# Shaping a minibinder against galactose oxidase

The target is galactose oxidase from Alteromonadaceae, possibly a single domain of it, and the starting design is a helical minibinder of 92 residues.

Target sequence: MFNSKEQINCSKQVANAWRESHVCNWNKSGAVITYMGNVTGWRDAVRHPQDYCPGCLAFTANGEIWETIGGNDQHGANAWRLISSDVGGDA

Starting binder sequence: NEMKKLIKKIIKAVKGVNHYSKKQKKKIIERIKELDEEGELKEGIKEIIKLFAKKFDIPVVVQDKLKEAFKKKYGEDEFEEVFEEGLEEASQ

A model of the two together, with the target as the first chain:
């Protein structure tokens, strides 16, 4: 919705590079959060879409890709939507 | 004094986090202001890590500020241990 397939792929590459950093022991778990093509944060799980602006992506350690959709910048997004996974997560 | 300076830096960093909704920024800043400004720096850093891990996500800019403050006082790579302790405590 807010991200093209190319934007998602580019964000995936930067998220993977961030996880390969040796700075943080959480590099093999949780979700790497990207926004506008940059890694912006990390969280233990994908939840609380209202915390985020619409158009955030989350890349989980098990290969899921989620996107915040709906809502607005003031109050946050309406939902995390699963856009890619071998195993579906709760939304 | 050190903890007070860190809290001010974290608040400034959070204001610049573009992926948060504006409502979430306000909530985070309010929670950060409740932290003990008079505590020991190492314990305060762990409490900040716990707060973000438990209630929010952990922004890269916040991680950078915490690491910077830790290295300035302690000058050693023990930061990873403190960070892991905060994450483990938050998962409880």
């Amino acid at each position: 919705m807010f991200n093209s397939k190319e934007q998602i792929n580019c964000s995936k590459q930067v998220a993977n590079a961030w996880r390969e950093s040796h700075v943080c022991n959480w590099n093999k778990s949780g979700a790497v959060i990207t926004y506008m093509g940059n890694v912006t944060g990390w969280r233990d799980a994908v939840r609380h879409p209202q915390d985020y602006c619409p158009g955030c992506l989350a890349f989980t350690a098990n290969g899921e890709i989620w996107e915040t959709i709906g809502g607005n910048d003031q109050h946050g997004a309406n939902a995390w939507r699963l856009i890619s996974s071998d195993v579906g997560g709760d939304a | 004094n050190e903890m007070k300076k860190l809290i001010k830096k974290i608040i400034k960093a959070v204001k610049g986090v573009n992926h948060y909704s504006k409502k979430q920024k306000k909530k985070i800043i309010e929670r950060i202001k409740e932290l003990d400004e008079e505590g020991e720096l190492k314990e305060g850093i762990k409490e900040i890590i716990k707060l973000f891990a438990k209630k929010f996500d952990i922004p890269v800019v916040v991680q950078d500020k915490l690491k910077e403050a830790f290295k300035k006082k302690y000058g050693e790579d023990e930061f990873e241990e403190v960070f892991e302790e905060g994450l483990e405590e938050a998962s409880q």

All structures and binding effects here come from computation, and none is an experimental finding.

The binder's loop around His19 lies against the target's Tyr35, Thr40 and Tyr52, and the start of helix 2 meets the target's Asp51, Asp73 and Gln74. Binder Ile58 and Val60 make backbone hydrogen bonds with a target strand at Trp42 and Thr40, while helix 5 covers the target's Trp26. The starting design is the current lead at the outset, and every replacement is in the binder.

## The His19 loop and its surroundings

The first design has phenylalanine in place of Tyr20 and glutamate in place of Gln24, and is predicted to be severely damaging. Tyr20 only grazes the target, whereas Gln24 hydrogen-bonds to the target's Asp51. A negative charge beside that aspartate could be repelled, but the new complex cannot be modelled reliably, so the cause is uncertain.

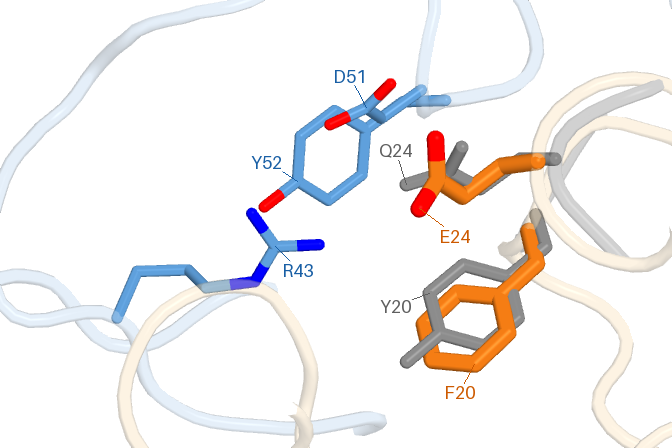
Phenylalanine at 20 and glutamate at 24 near target Arg43, Asp51 and Tyr52, with old side chains gray, new ones orange and target residues blue. Only one of the repeated predictions is pictured each time, with dashes for its possible hydrogen bonds; the text follows the consensus of the predictions, so the two can differ.

Proline in place of Asn18, glutamate in place of Lys55 and methionine in place of Gln63 are together predicted to be advantageous. Proline keeps asparagine's contact with target Tyr35, adds target Thr40 and may stiffen the loop. Methionine settles against target Trp18, which glutamine scarcely reaches, although position 55 loses its backbone hydrogen bond to target Arg43. Added nonpolar packing may explain the gain, and all three replacements enter the current lead.

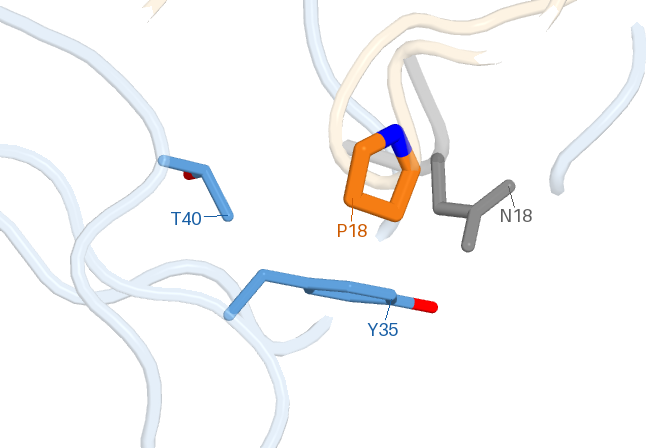
Proline in place of Asn18, beside target Tyr35 and Thr40.

With leucine in place of Ser21 and glutamine in place of Asp57, the change is predicted to be highly damaging. Serine hydrogen-bonds to the backbone of target Gln50 and Asp51; leucine gives up those bonds and lies along target residues Asp73 to Gly76. Glutamine stays on target Arg43 and Tyr52 but leaves target Ile33, and lacks the charge that complements arginine. Either loss could matter.

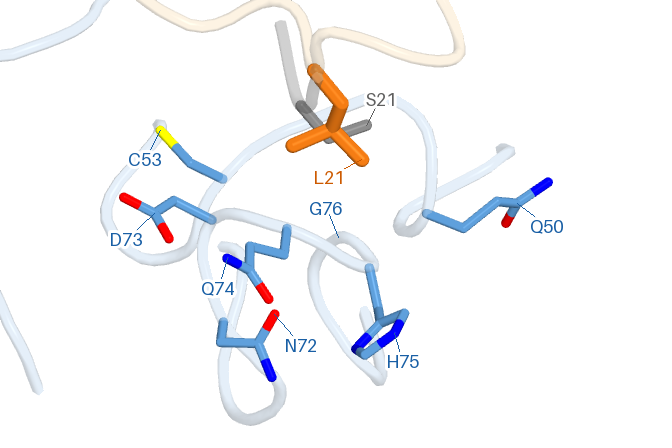
Leucine in place of Ser21, with target Gln50, Cys53 and Asn72 to Gly76.

Arginine in place of His19, with phenylalanine in place of Asp57, is predicted to be severely damaging. Histidine nestles among the target's Ile33, Tyr35, Thr40, Tyr52 and Cys56 and hydrogen-bonds to Thr40. Arginine retains only the packing on target Tyr35 and the backbone bond to target Cys53. Phenylalanine spreads onto target Thr40 and Gly41, apparently without compensating.

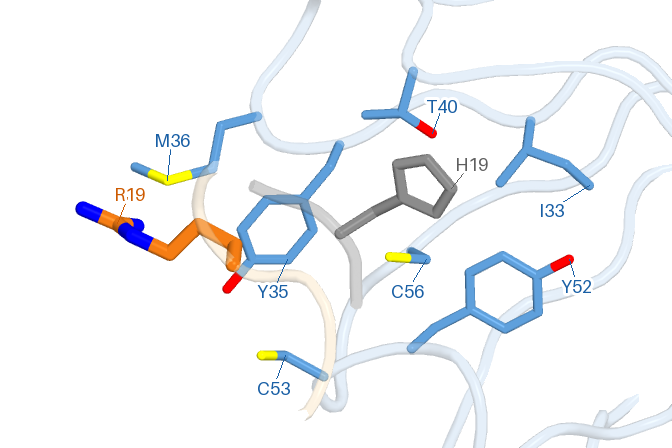
Arginine in place of His19, among target Ile33, Tyr35, Thr40, Tyr52 and Cys56.

## Helices 4 and 5 near the target's tryptophans

Aspartate in place of Glu80 and tyrosine in place of Phe83 are predicted to be tolerated, leaving the current lead unchanged. Either acid at 80 only skims the target. Tyrosine rests on target Trp26 as phenylalanine does, suggesting room for a hydroxyl on this ring.

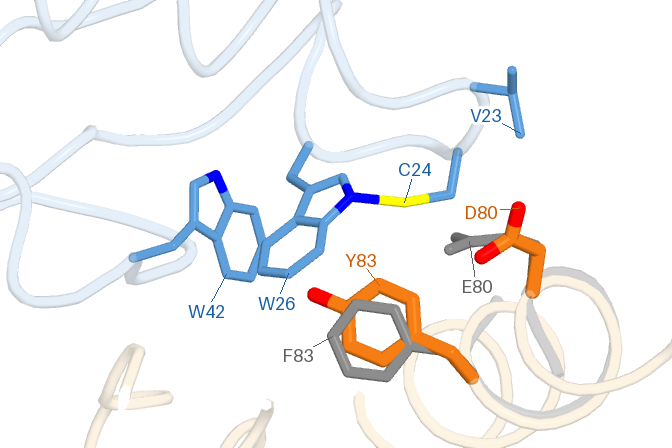
Tyrosine at 83 and aspartate at 80, near target Val23, Cys24, Trp26 and Trp42.

A design with methionine in place of Val60 and threonine in place of Leu87 is predicted to be damaging. Methionine preserves valine's contacts and adds target Trp18 and Gly41, but threonine loses leucine's hold on target Trp26. Uncovering that ring may be costly, or flexible methionine may suit the strand pairing less well than valine.

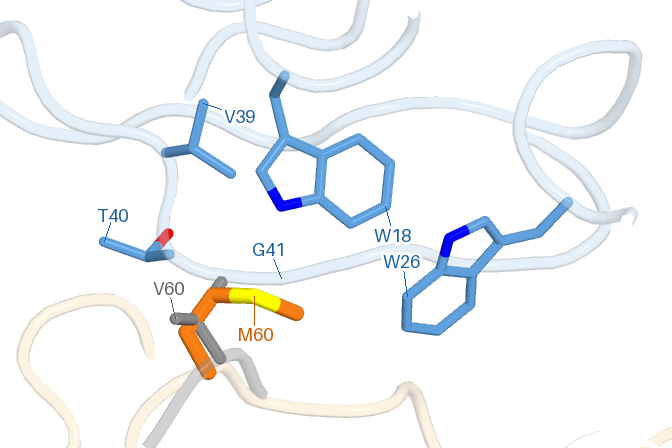
Methionine in place of Val60, with target Trp18, Trp26 and Val39 to Gly41.

## Position 19 and helix 2

The next design carries lysine in place of His19 and threonine in place of Gln24. The pair is predicted to be tolerated, and the current lead stands. Lysine loses target Ile33 and Cys56 but, unlike arginine, keeps the hydrogen bond to target Thr40. Threonine holds target Asp51 and adds a bond to the backbone of target Gln50, so a loss and a gain may be cancelling.

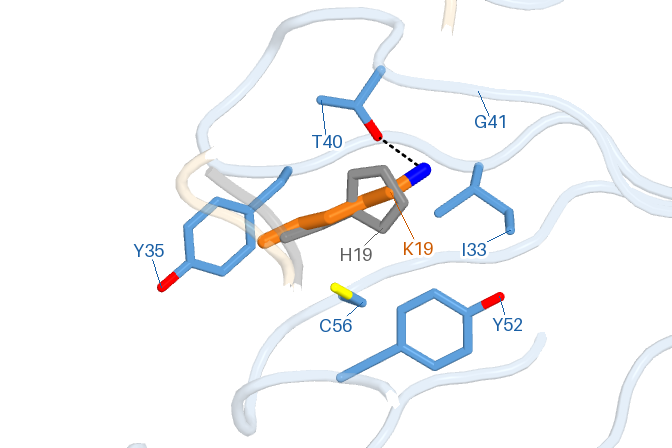
Lysine in place of His19, among target Ile33, Tyr35, Thr40, Tyr52 and Cys56.

Threonine in place of Gln24, now with leucine in place of Lys73, is predicted to be advantageous, and both join the current lead. Threonine's short hydroxyl side chain suits a close approach, and the hydrogen bond now goes to the backbone of target Asp51. Binder Phe83 also gains target Trp42. Neither residue at 73 makes lasting contact, so any contribution there is presumably indirect.

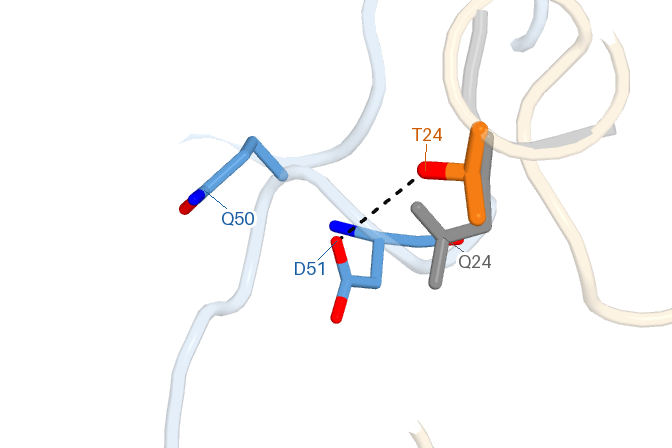
Threonine in place of Gln24, beside target Gln50 and Asp51.

Leucine in place of His19 and tryptophan in place of Phe83 are predicted to be very damaging. Leucine reproduces much of histidine's packing, but its side chain cannot hydrogen-bond to target Thr40. Losing that bond, as arginine also does, is a plausible cause. The bulkier tryptophan may share the blame, since it keeps target Trp26 but loses target Trp42.

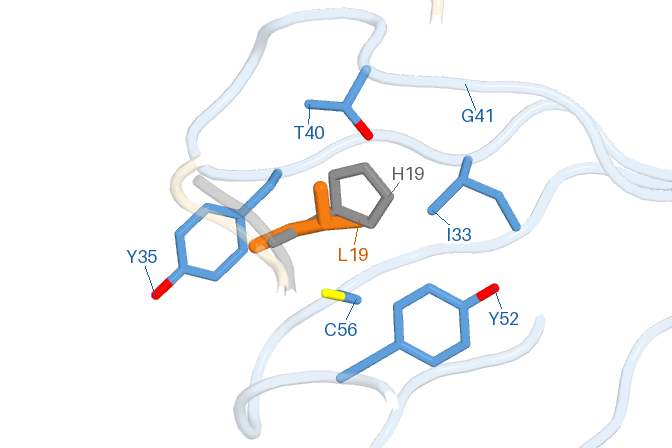
Leucine in place of His19, among target Ile33, Tyr35, Thr40, Tyr52 and Cys56.

Arginine in place of Lys23, combined with alanine in place of Ile28, is predicted to be advantageous. Arginine keeps the backbone bond to target Gln74 and adds packing on target His75, whose ring suits a flat guanidinium group. Position 28 has no persistent target contact before or after, while binder Phe79 gains target Trp26. The effects cannot be separated, and both replacements pass into the current lead.

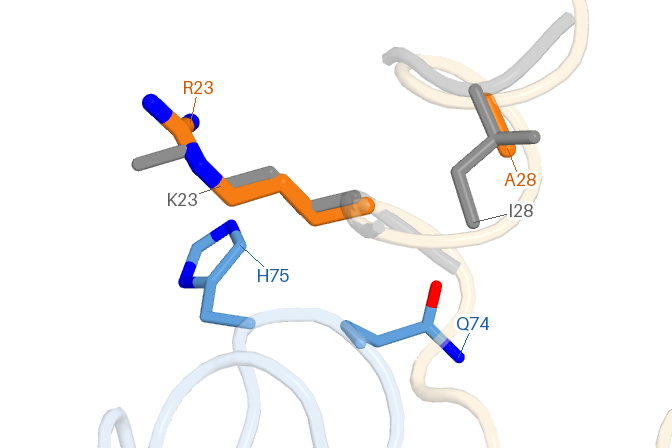
Arginine at 23 and alanine at 28, with target Gln74 and His75.

## The strand edge and the face over target Trp26

Glutamate in place of Val17 and leucine in place of Met63 are predicted to be damaging. Methionine by now lies on target Trp26, and leucine does likewise. Glutamate brushes target Thr40, which valine does not steadily touch, and binder His19 loses its hydrogen bond there, suggesting a disturbed loop.

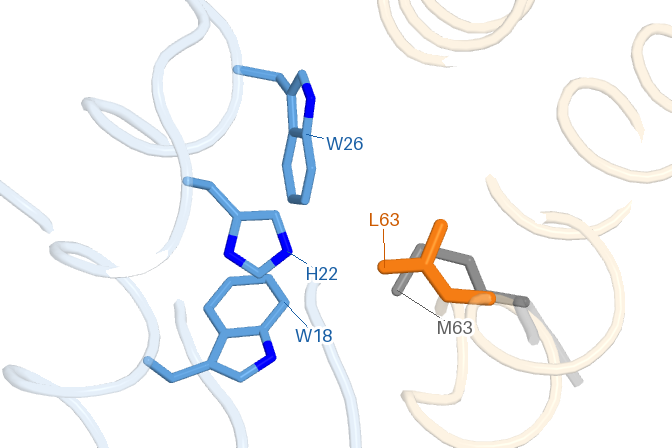
Leucine in place of Met63, near target Trp18, His22 and Trp26.

Putting serine in place of Pro59 and valine in place of Phe79 is predicted to be severely damaging. Serine, like proline, hardly meets target Thr40 and Gly41, though it may loosen the backbone. Valine falls short of target Trp26, and binder Met63 and Phe83 also leave that ring. Leu87 moves onto it, but the hydrophobic cluster appears largely undone.

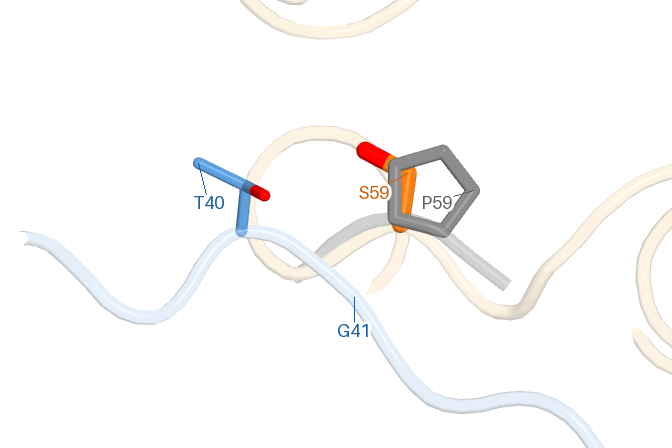
Serine in place of Pro59, beside target Thr40 and Gly41.

Another design has alanine in place of Met63, glutamine in place of Glu80 and phenylalanine in place of Leu87, a combination predicted to be damaging. Glutamine keeps the contact with target Cys24, and phenylalanine keeps target Trp42 while losing target Asp44. Alanine cannot reach target Trp26, and binder Phe79 slips off it too, so thinner coverage of that ring is a likely contributor.

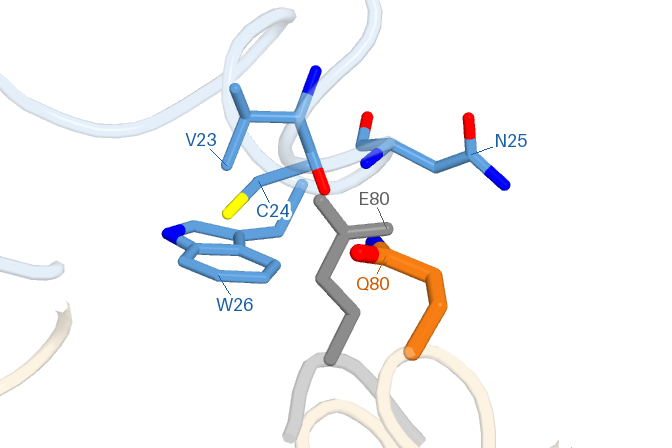
Glutamine in place of Glu80 near target Val23 to Trp26, with the old binder laid onto the new pose.

Glycine in place of Tyr20, glutamine in place of Asp57 and leucine in place of Phe83 are predicted to be highly damaging. No trustworthy pose emerges, so the new contacts are unknown. The replacements remove a ring that may brace the loop, a negative charge beside target Arg43, and a ring spanning target Trp26 and Trp42.

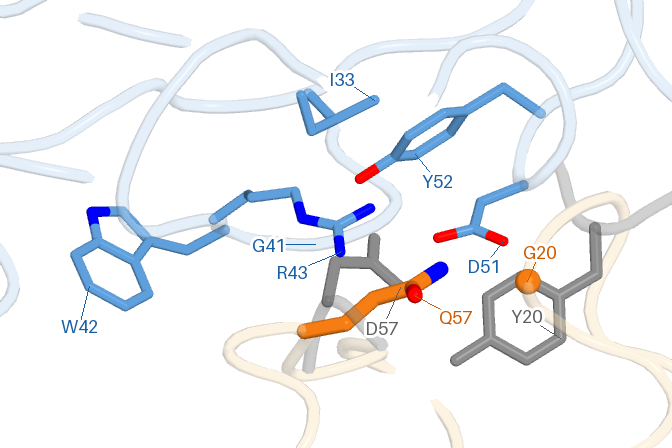
Glutamine at 57 and glycine at 20, with target Ile33, Gly41 to Arg43, Asp51 and Tyr52.

With glutamate in place of Asp57 and glutamine in place of Val60, the change is predicted to be severely damaging. Glutamate keeps the charge and the packing on target Arg43 and Tyr52, and adds a bond to the backbone of target Trp42. Glutamine hydrogen-bonds to target Trp18 but surrenders valine's packing on it and on target Val39. New polar bonds seem a poor exchange for a close nonpolar fit, though the longer acid could also be responsible.

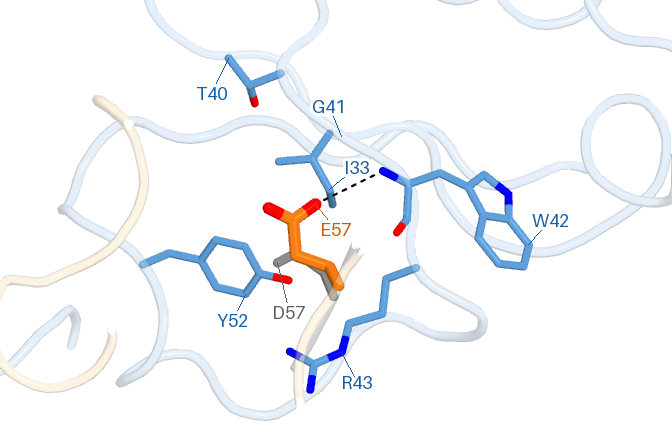
Glutamate in place of Asp57, with target Ile33, Thr40 to Arg43 and Tyr52.

Methionine in place of Ile58 and isoleucine in place of Phe79 are predicted to be damaging. Methionine keeps the backbone bond to target Trp42, but its side chain shifts from that ring to target Trp26. Isoleucine loses phenylalanine's contact with target Trp26, and binder Phe83 leaves target Trp42. Both tryptophans may be less well fitted as a result.

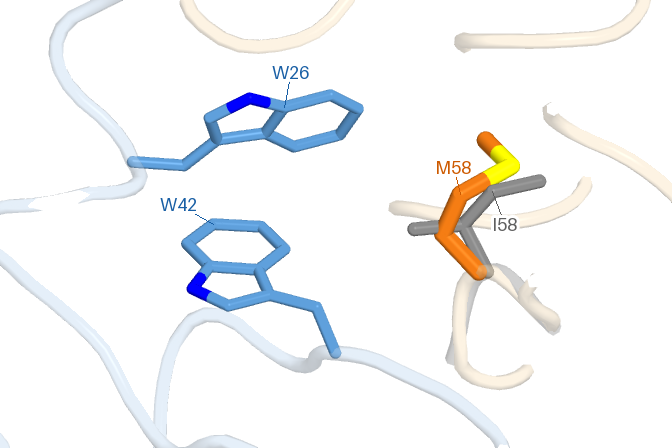
Methionine in place of Ile58, with target Trp26 and Trp42.

## What this target wants

The best design overall carries Pro18, Arg23, Thr24, Ala28, Glu55, Met63 and Leu73. It is predicted to be far better than the start, with a confidently modelled interface.

Final binder sequence: NEMKKLIKKIIKAVKGVPHYSKRTKKKAIERIKELDEEGELKEGIKEIIKLFAKEFDIPVVVMDKLKEAFKKLYGEDEFEEVFEEGLEEASQ

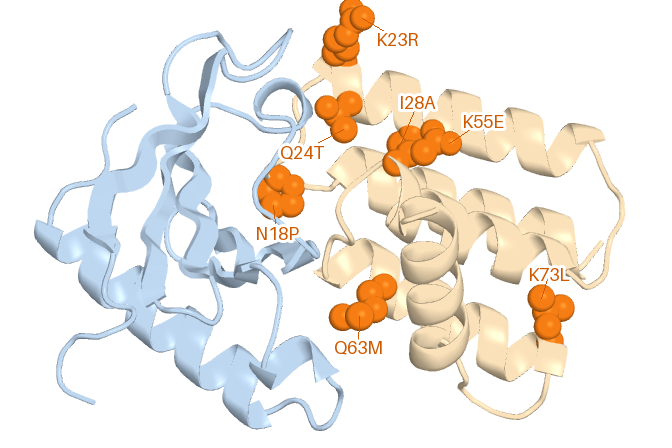
The whole final complex, with the target pale blue, the binder pale orange and side chains that differ from the start as orange spheres.

Because the replacements come in groups, individual preferences remain inferences. In the binder's first loop, the predictions favor Pro18, a residue at 19 that both packs and hydrogen-bonds to target Thr40, preferably histidine, and a small polar Ser21. In helix 2 they favor Arg23 against target His75 and a neutral hydrogen-bonding Thr24 at target Asp51.

Along the target's strand, they favor Asp57 beside target Arg43, with branched, nonpolar Ile58 and Val60 making the backbone pairing. Over the target's Trp26 and Trp42, they favor a hydrophobic cluster of Met63, Phe79, Phe83 and Leu87, with tyrosine tolerated at 83.

The predictions argue against losing the side-chain bond from 19 to target Thr40, placing an acid at 24, enlarging Ser21, shrinking the side chains over the tryptophans, or replacing Tyr20, Asp57 or Pro59.